# Reading a minibinder interface on a DUF3783 protein

A phenylalanine on a β-strand sits at the centre of this site, offering a binder both an aromatic ring and backbone hydrogen bonds, with helices on either side. The target is a bacterial DUF3783 domain-containing protein, and the binder is a three-helix design of 66 residues. All structures and outcomes here are computed, and none comes from an experiment.

Target sequence: MPSVGVLICGYHQEDARTIKAFLDKTLDTYVMMVSASRKSDMKIIDILKKGPEECFEDEKIKILMFLGFSEVQTHMVLEGFPESGGLKRPIFCALTDQNQRWPLRGLIEHLVEEHRQWTGKGA

Starting binder: SAFRRAVDAALEAASRSVLRILIRRARRLYRAVRGRDAAFAREVERGLRELEEKYEWFRRRGPRPQ

Here is the predicted structure of the unmutated complex.
């Protein structure tokens, strides 16, 4: 079974555990979760090398980055992401050759601007 | 349908990198079902167009760090 994971930012521990349980169940496998809380100055690739940590801090901006997901797996998560109980949907992104070299802060700024411009288009 | 739900979520919350993934999947799905299930093929084609529109919008107008 190929190894899969997510990098998350902006969720406190209880919400992160809910997301973890959803991912494991939906994909029927162990999904590695890497929290990027307090690591905004680190490059994505370096955060991933450091691996899982127990630091989960709630932030306004929610991000979930797919690591090694297939197209079907990506589809399944987008289709079924749990929003009950006040869990906020993140901005979904995928690891790329380019963005893995970005500081997390730069990725967040990029994603927030993309999202704002798109949602503002409908206004 | 499961396909429509994923498209809607992507239009709401997916970045360019995720849109590209879903577009590739939608293109393969369309080719697999055209000629076999006309109603579903139309649903897939519609969703694919919506995803492509958002992706091209981001490609042309989104912020680009240099």
């Amino acid at each position: 079974m190929p190894s899969v994971g997510v990098l998350i930012c902006g969720y406190h521990q209880e919400d992160a555990r809910t997301i973890k349980a959803f991912l494991d169940k939906t994909l029927d496998t162990y999904v590695m979760m890497v929290s990027a809380s307090r690591k905004s100055d680190m490059k994505i690739i370096d955060i991933l090398k450091k691996g899982p940590e127990e630091c989960f801090e709630d932030e306004k901006i929610k991000i979930l980055m797919f690591l090694g997901f297939s197209e079907v797996q990506t589809h399944m998560v987008l289709e079924g992401f749990p929003e009950s109980g006040g869990l906020k949907r993140p901005i979904f992104c995928a690891l790329t050759d380019q963005n893995q070299r970005w500081p997390l802060r730069g990725l967040i700024e990029h994603l927030v601007e993309e999202h704002r411009q798109w949602t503002g288009k409908g206004a | 349908s499961a396909f429509r739900r994923a498209v809607d979520a992507a239009l709401e919350a997916a970045s360019r990198s995720v849109l590209r993934i879903l577009i590739r999947r939608a293109r393969r799905l369309y080719r697999a079902v055209r000629g076999r299930d006309a109603a579903f093929a139309r649903e897939v084609e519609r969703g694919l167009r919506e995803l492509e529109e958002k992706y091209e919008w981001f490609r042309r107008r989104g912020p680009r760090p240099q």

Each candidate is compared with the parent, meaning the best design so far. Replacements are always in the binder.

## The helix around target His75 and the neighbouring strand

The first candidate has histidine in place of Arg28, a helix 2 residue that forms a salt bridge with target Glu71. Predicted binding is about the same, so arginine stays. Histidine only grazes Glu71, which suggests that the bridge contributes little.

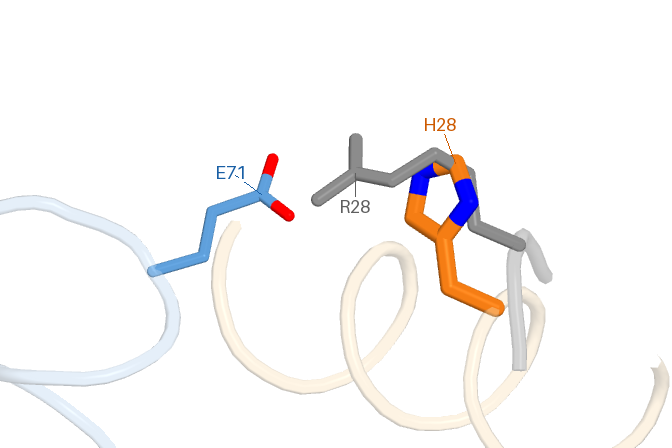
Histidine in place of Arg28 beside target Glu71, with the old side chain gray, the new one orange and target residues blue. These views use one predicted model apiece and draw its polar contacts as dashes; the text follows the consensus of the predictions, so the two can differ.

Next come lysine in place of Ala2, methionine in place of Ala14, tryptophan in place of Ser15 and alanine in place of Pro65. Ala2 meets target Glu79, Ala14 brushes Phe92 and Pro65 rests on Trp102, while Ser15, in a loop, hydrogen-bonds to the target backbone at Phe92 and touches Cys93. Predicted affinity falls sharply, and no reliable binding arrangement emerges. Tryptophan may be too bulky to sit against the strand, though its effect is not isolated.

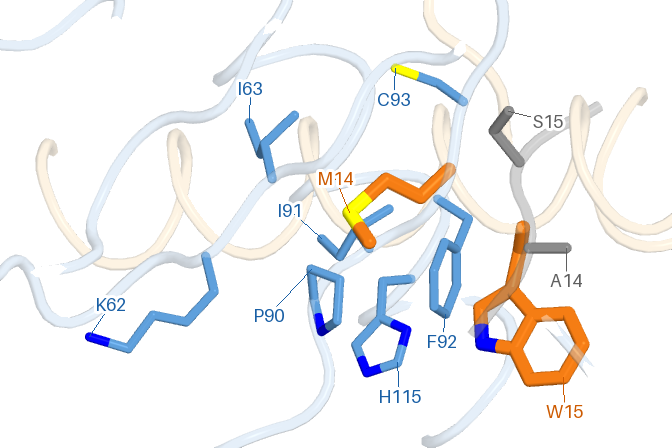
Tryptophan in place of Ser15 and methionine in place of Ala14, overlaid on the parent's pose near target Pro90, Ile91, Phe92 and Cys93.

Lysine in place of Ala6 alters a helix 1 residue lying against target His75 and Glu79. This candidate scores far below the parent and cannot be placed with confidence. The helices probably approach too closely here for a long, charged side chain.

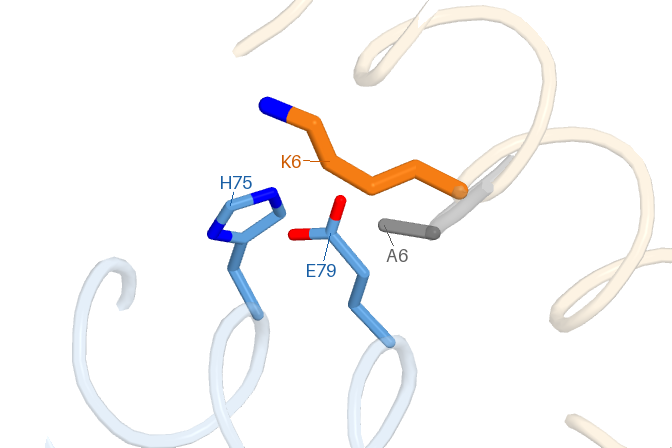
Lysine in place of Ala6, with target His75 and Glu79.

Phenylalanine in place of Arg25 changes the helix 2 residue covering target Val72 and His75. Predicted binding is much stronger, and this becomes the parent. The ring keeps both contacts and adds Glu71, while binder Ala2 eases off Glu79. A flat, nonpolar ring likely suits the valine and histidine surface better than a flexible, charged chain does.

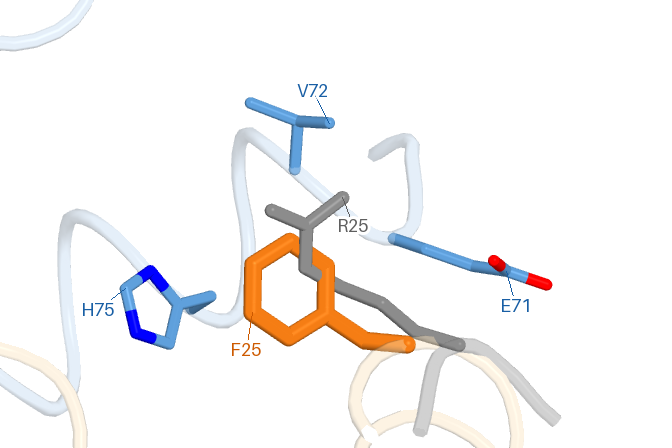
Phenylalanine in place of Arg25, with target Glu71, Val72 and His75.

## Around target Arg89, Phe92 and Trp118

The next candidate has aspartate in place of Glu12, threonine in place of Val18 and valine in place of Glu53. Glu12 pairs with target Arg89, Val18 nestles against target Phe66, Phe92 and Cys93, and Glu53 hardly reaches Lys121. Predicted affinity rises, and all three carry forward.

Asp12 keeps the salt bridge and also lies against Arg89. Thr18 touches Leu78 and Phe92 and hydrogen-bonds to the strand backbone, while Val53 has no lasting target contact. The fit at position 12 or 18 could explain the gain, but the credit cannot be divided.

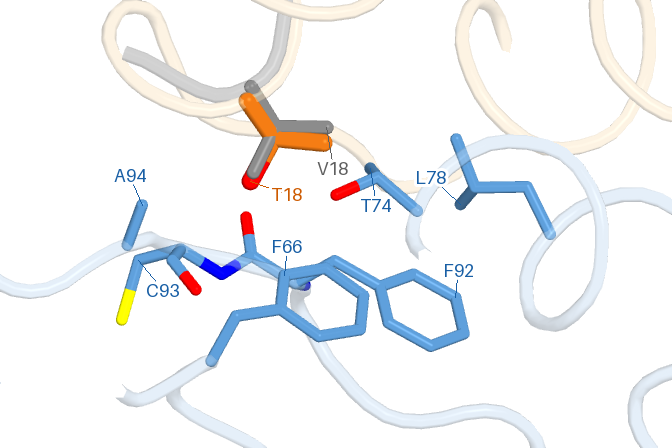
Threonine in place of Val18 among target Phe66, Leu78, Phe92 and Cys93.

Another combines lysine in place of Ala9, valine in place of Leu11, tyrosine in place of Trp57 and isoleucine in place of Arg64. On the target, Ala9 touches Leu78, the Leu11 backbone bonds to Trp118, Trp57 covers Trp118 and Lys121, and Arg64 meets His110. It scores level with the parent and is set aside. Lys9 gains a salt bridge to Glu83 but approaches the like-charged Arg89. Val11 and Tyr57 add contacts and Ile64 loses its own, so gains and costs may cancel.

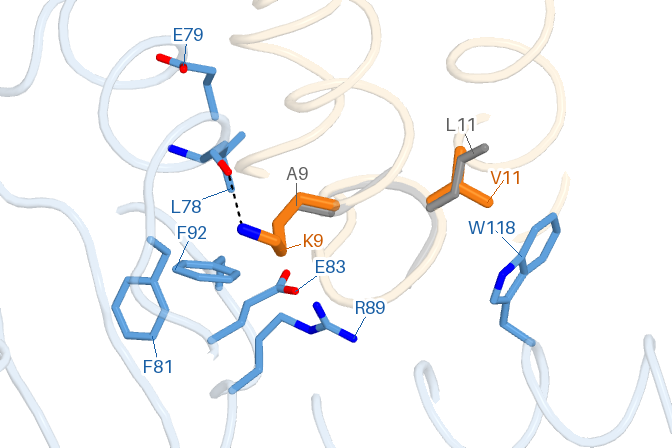
Lysine in place of Ala9 and valine in place of Leu11, with target Leu78, Glu83, Arg89, Phe92 and Trp118.

Tyrosine in place of Ala13 enlarges a residue at the end of helix 1 that touches target Arg89 and Phe92 and shares a backbone hydrogen bond with the latter. In this parent, it is expected to hurt. The ring reaches His115, but binder Asp12 loses its bridge to Arg89, perhaps because the surroundings must shift to make room.

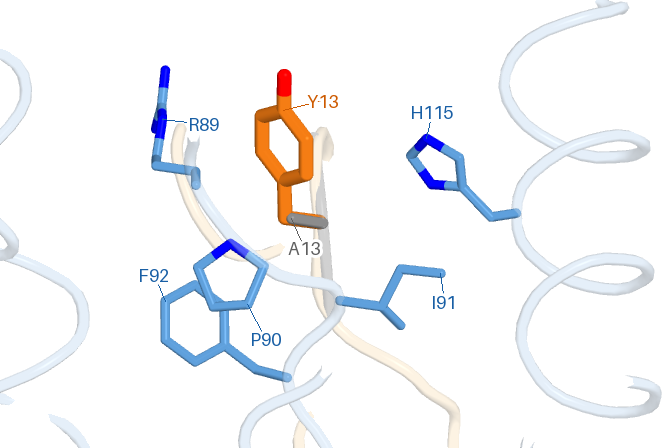
Tyrosine in place of Ala13, with target Arg89, Pro90, Phe92 and His115.

Arginine in place of Lys54 preserves the charge of a helix 3 residue leaning on target Trp118. Predicted binding is weaker. Arginine still meets Trp118, so the local contact does not explain the result. Farther away, binder Ser17 and Pro65 lose their packing with Ala94 and Trp102.

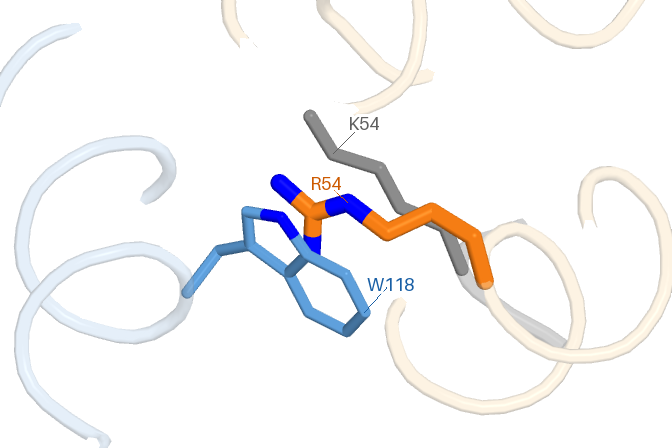
Arginine in place of Lys54, with target Trp118.

## Binder helices 1 and 2, from rim to centre

Here the replacements are arginine in place of Ala2, lysine in place of Arg5, alanine in place of Ser17 and histidine in place of Gln66. Ala2 skims target His75 and Glu79, Arg5 pairs with Glu79, Ser17 bonds to the Ala94 backbone, and the Gln66 backbone bonds to Asn99. Predicted affinity falls. Arg2 and Lys5 touch Glu79 without a salt bridge, Ala17 has no hydroxyl to offer the strand, and His66 makes no steady contact. Any of these lost polar links could be responsible.

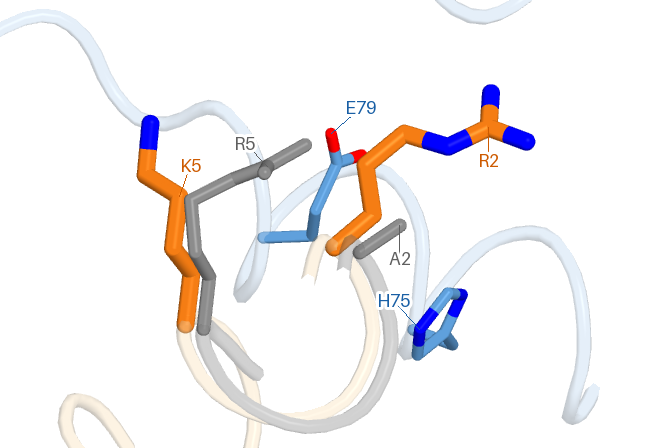
Lysine in place of Arg5 and arginine in place of Ala2, with target His75 and Glu79.

The following candidate puts phenylalanine in place of Leu11, isoleucine in place of Asp12, glutamate in place of Arg61 and valine in place of Arg64. Leu11 bonds to target Trp118 and Asp12 to Arg89 and His115, while Arg61 grazes Gln117 and Arg64 contacts His110. It scores below the parent. Phe11 adds packing with Trp118, but Ile12 and Val64 largely let go of their partners. Losing the Asp12 interactions is one possible cause.

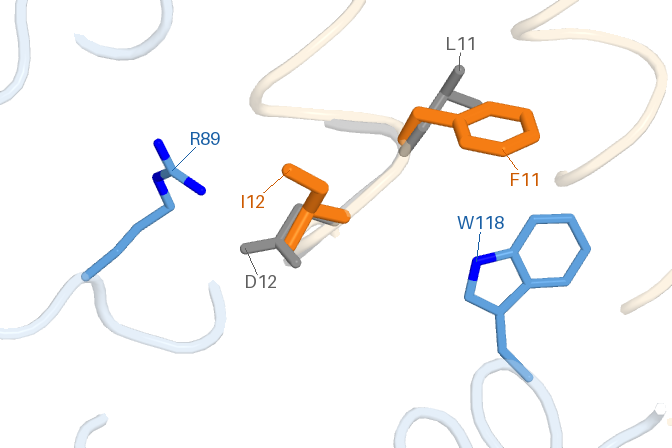
Isoleucine in place of Asp12 and phenylalanine in place of Leu11, with target Arg89 and Trp118.

Leucine in place of Arg5 and serine in place of Phe25 come with proline in place of both Leu11 and Arg61. Arg5 pairs with target Glu79, Phe25 covers Glu71, Val72 and His75, Leu11 bonds to Trp118, and Arg61 skims Gln117. Predicted binding is far weaker, with no dependable pose. Serine gives up the ring's surface, and prolines can disrupt helices, so both fit and fold may suffer.

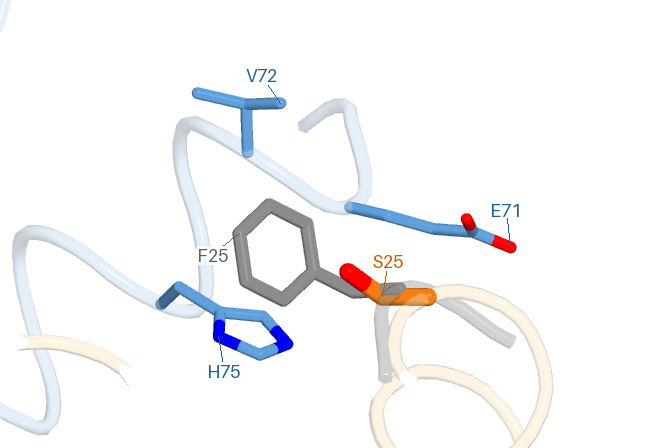
Serine in place of Phe25, with target Glu71, Val72 and His75.

Next are glutamine in place of Phe3, leucine in place of Thr18 and lysine in place of Arg24. Phe3 brushes target His75, Thr18 sits against Leu78 and the strand, and Arg24 touches Glu71. Predicted affinity falls steeply, leaving the binder's placement uncertain. Leucine plausibly overfills the space beside Phe92, although the other replacements may contribute.

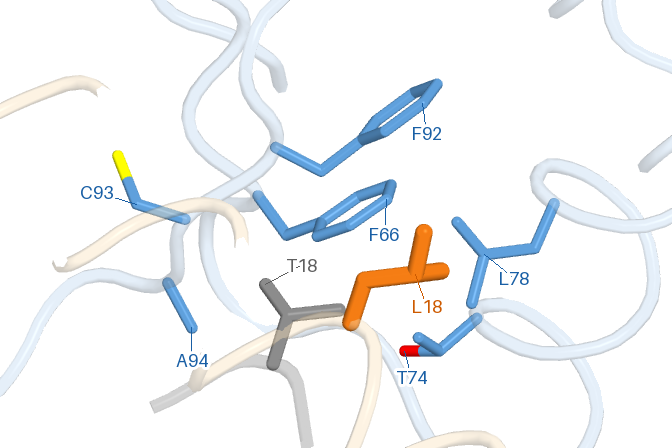
Leucine in place of Thr18, overlaid on the parent's pose among target Phe66, Thr74, Leu78 and Phe92.

## The strand and the helix around target Glu114

This candidate has tyrosine in place of Ala13, valine in place of Thr18, leucine in place of Phe58 and asparagine in place of Arg61. Ala13 and Thr18 both engage target Phe92, Phe58 lies on Glu114 and Trp118, and Arg61 just reaches Gln117. Predicted binding is stronger, and the set becomes the parent.

Tyr13 keeps the backbone bond and spreads across Arg89, Pro90, Phe92 and His115, while Val18 regains target Phe66. Leu58 retains only Glu114, which binder Arg16 and Pro63 now also lie against. Tyrosine alone scores below its parent, so either its neighbours alter its effect or the other replacements outweigh its cost.

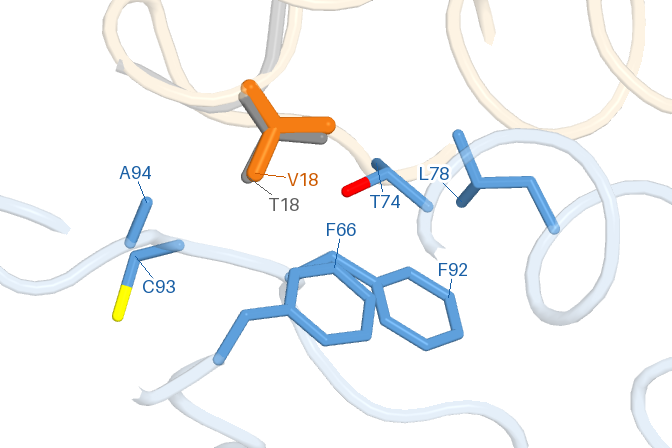
Valine in place of Thr18 among target Phe66, Leu78, Phe92 and Cys93.

Valine in place of Leu11, lysine in place of Arg16 and proline in place of Arg64 change residues whose backbones bond to target Trp118, Glu114 and His110, respectively. Arg16 also forms a salt bridge with Glu114. Predicted affinity is essentially unchanged, and the parent stays. All those bonds survive, which probably explains the tolerance.

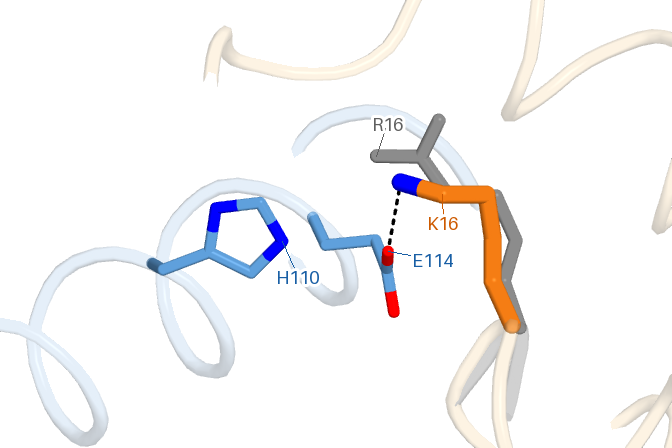
Lysine in place of Arg16, with target His110 and Glu114.

Methionine in place of Arg16 removes the charge paired with target Glu114 at the start of helix 2. The candidate scores about even with the parent, which is kept. Only the backbone hydrogen bond remains, suggesting that this salt bridge is dispensable.

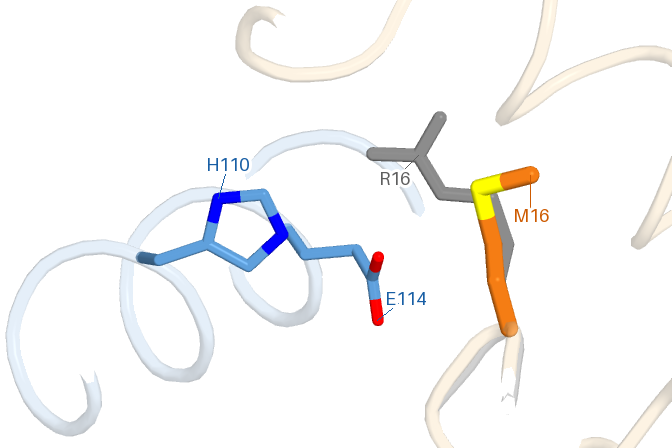
Methionine in place of Arg16, with target His110 and Glu114.

Another candidate carries glutamine in place of Ala2, lysine in place of Ala6, serine in place of Val18 and isoleucine in place of Phe25. Ala2 grazes the target's His75 helix, Ala6 and Phe25 press against it, and Val18 meets target Phe66, Phe92 and Cys93. The combination is expected to hurt badly, and no trustworthy complex is modelled. Lys6 has a similar effect alone, so the result says little about Ser18 or Ile25.

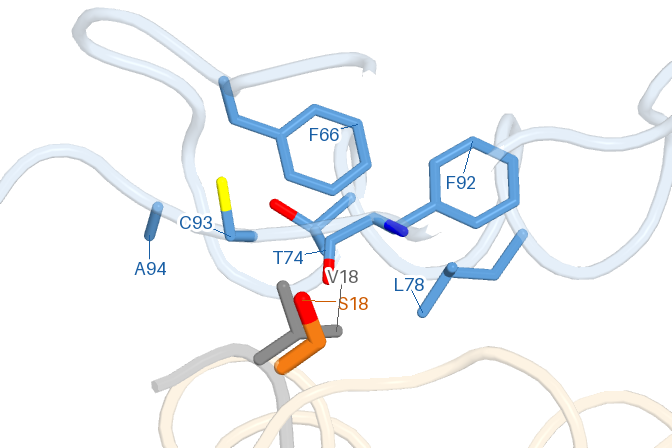
Serine in place of Val18 among target Phe66, Leu78, Phe92 and Cys93.

Arginine in place of Asp12 comes with phenylalanine in place of Trp57, histidine in place of Asn61 and serine in place of Gly62. Asp12 now only brushes target His115, Trp57 covers Gln117, Trp118 and Lys121, and the other two skim Gln117. Predicted binding holds steady, and the parent remains. Phe57 covers the same residues, His61 adds a backbone bond to Gln117, and Arg12 and Ser62 stay peripheral. The charge reversal may be tolerated because position 12 no longer pairs with Arg89.

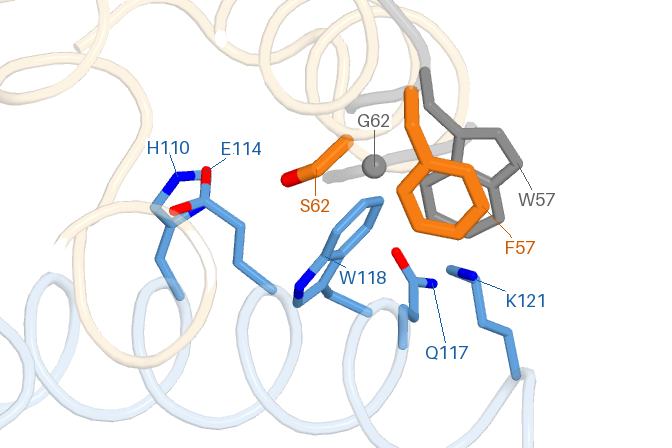
Phenylalanine in place of Trp57 and serine in place of Gly62, with target Glu114, Gln117, Trp118 and Lys121.

## The whole interface

The best design overall carries Asp12, Tyr13, Phe25, Val53, Leu58 and Asn61, and its predicted binding is far stronger than that of the start.

Final binder: SAFRRAVDAALDYASRSVLRILIRFARRLYRAVRGRDAAFAREVERGLRELEVKYEWLRRNGPRPQ

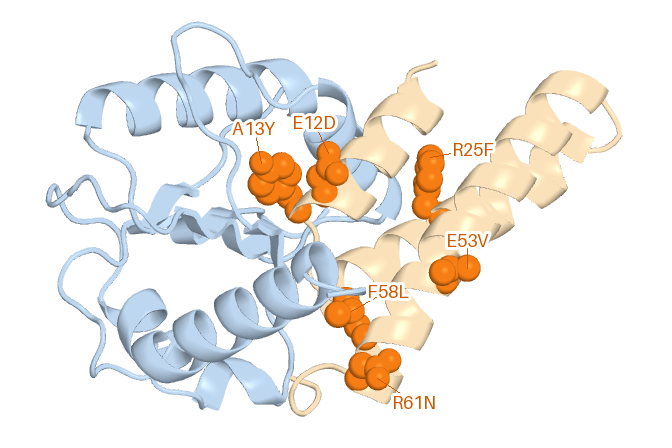
The final complex, with the target pale blue, the binder pale orange and side chains that differ from the start as orange spheres.

Against the target's His75 helix, the predictions favor an aromatic ring at binder position 25 and a small residue at position 6, both supported by single replacements. Along the Phe92 strand, they favor backbone pairing from positions 13 and 15, serines at 15 and 17, and a compact valine or threonine at 18, though that evidence comes from grouped replacements. Tyrosine at 13 is favored only in combination. Near target Trp118, lysine scores above arginine at binder position 54, and several aromatic residues appear acceptable at 57.

The salt bridges from binder positions 16 and 28 look optional. The predictions argue against lysine at 6 and, less directly, against bulk at 15 or 18, prolines within the helices, and giving up the ring at 25.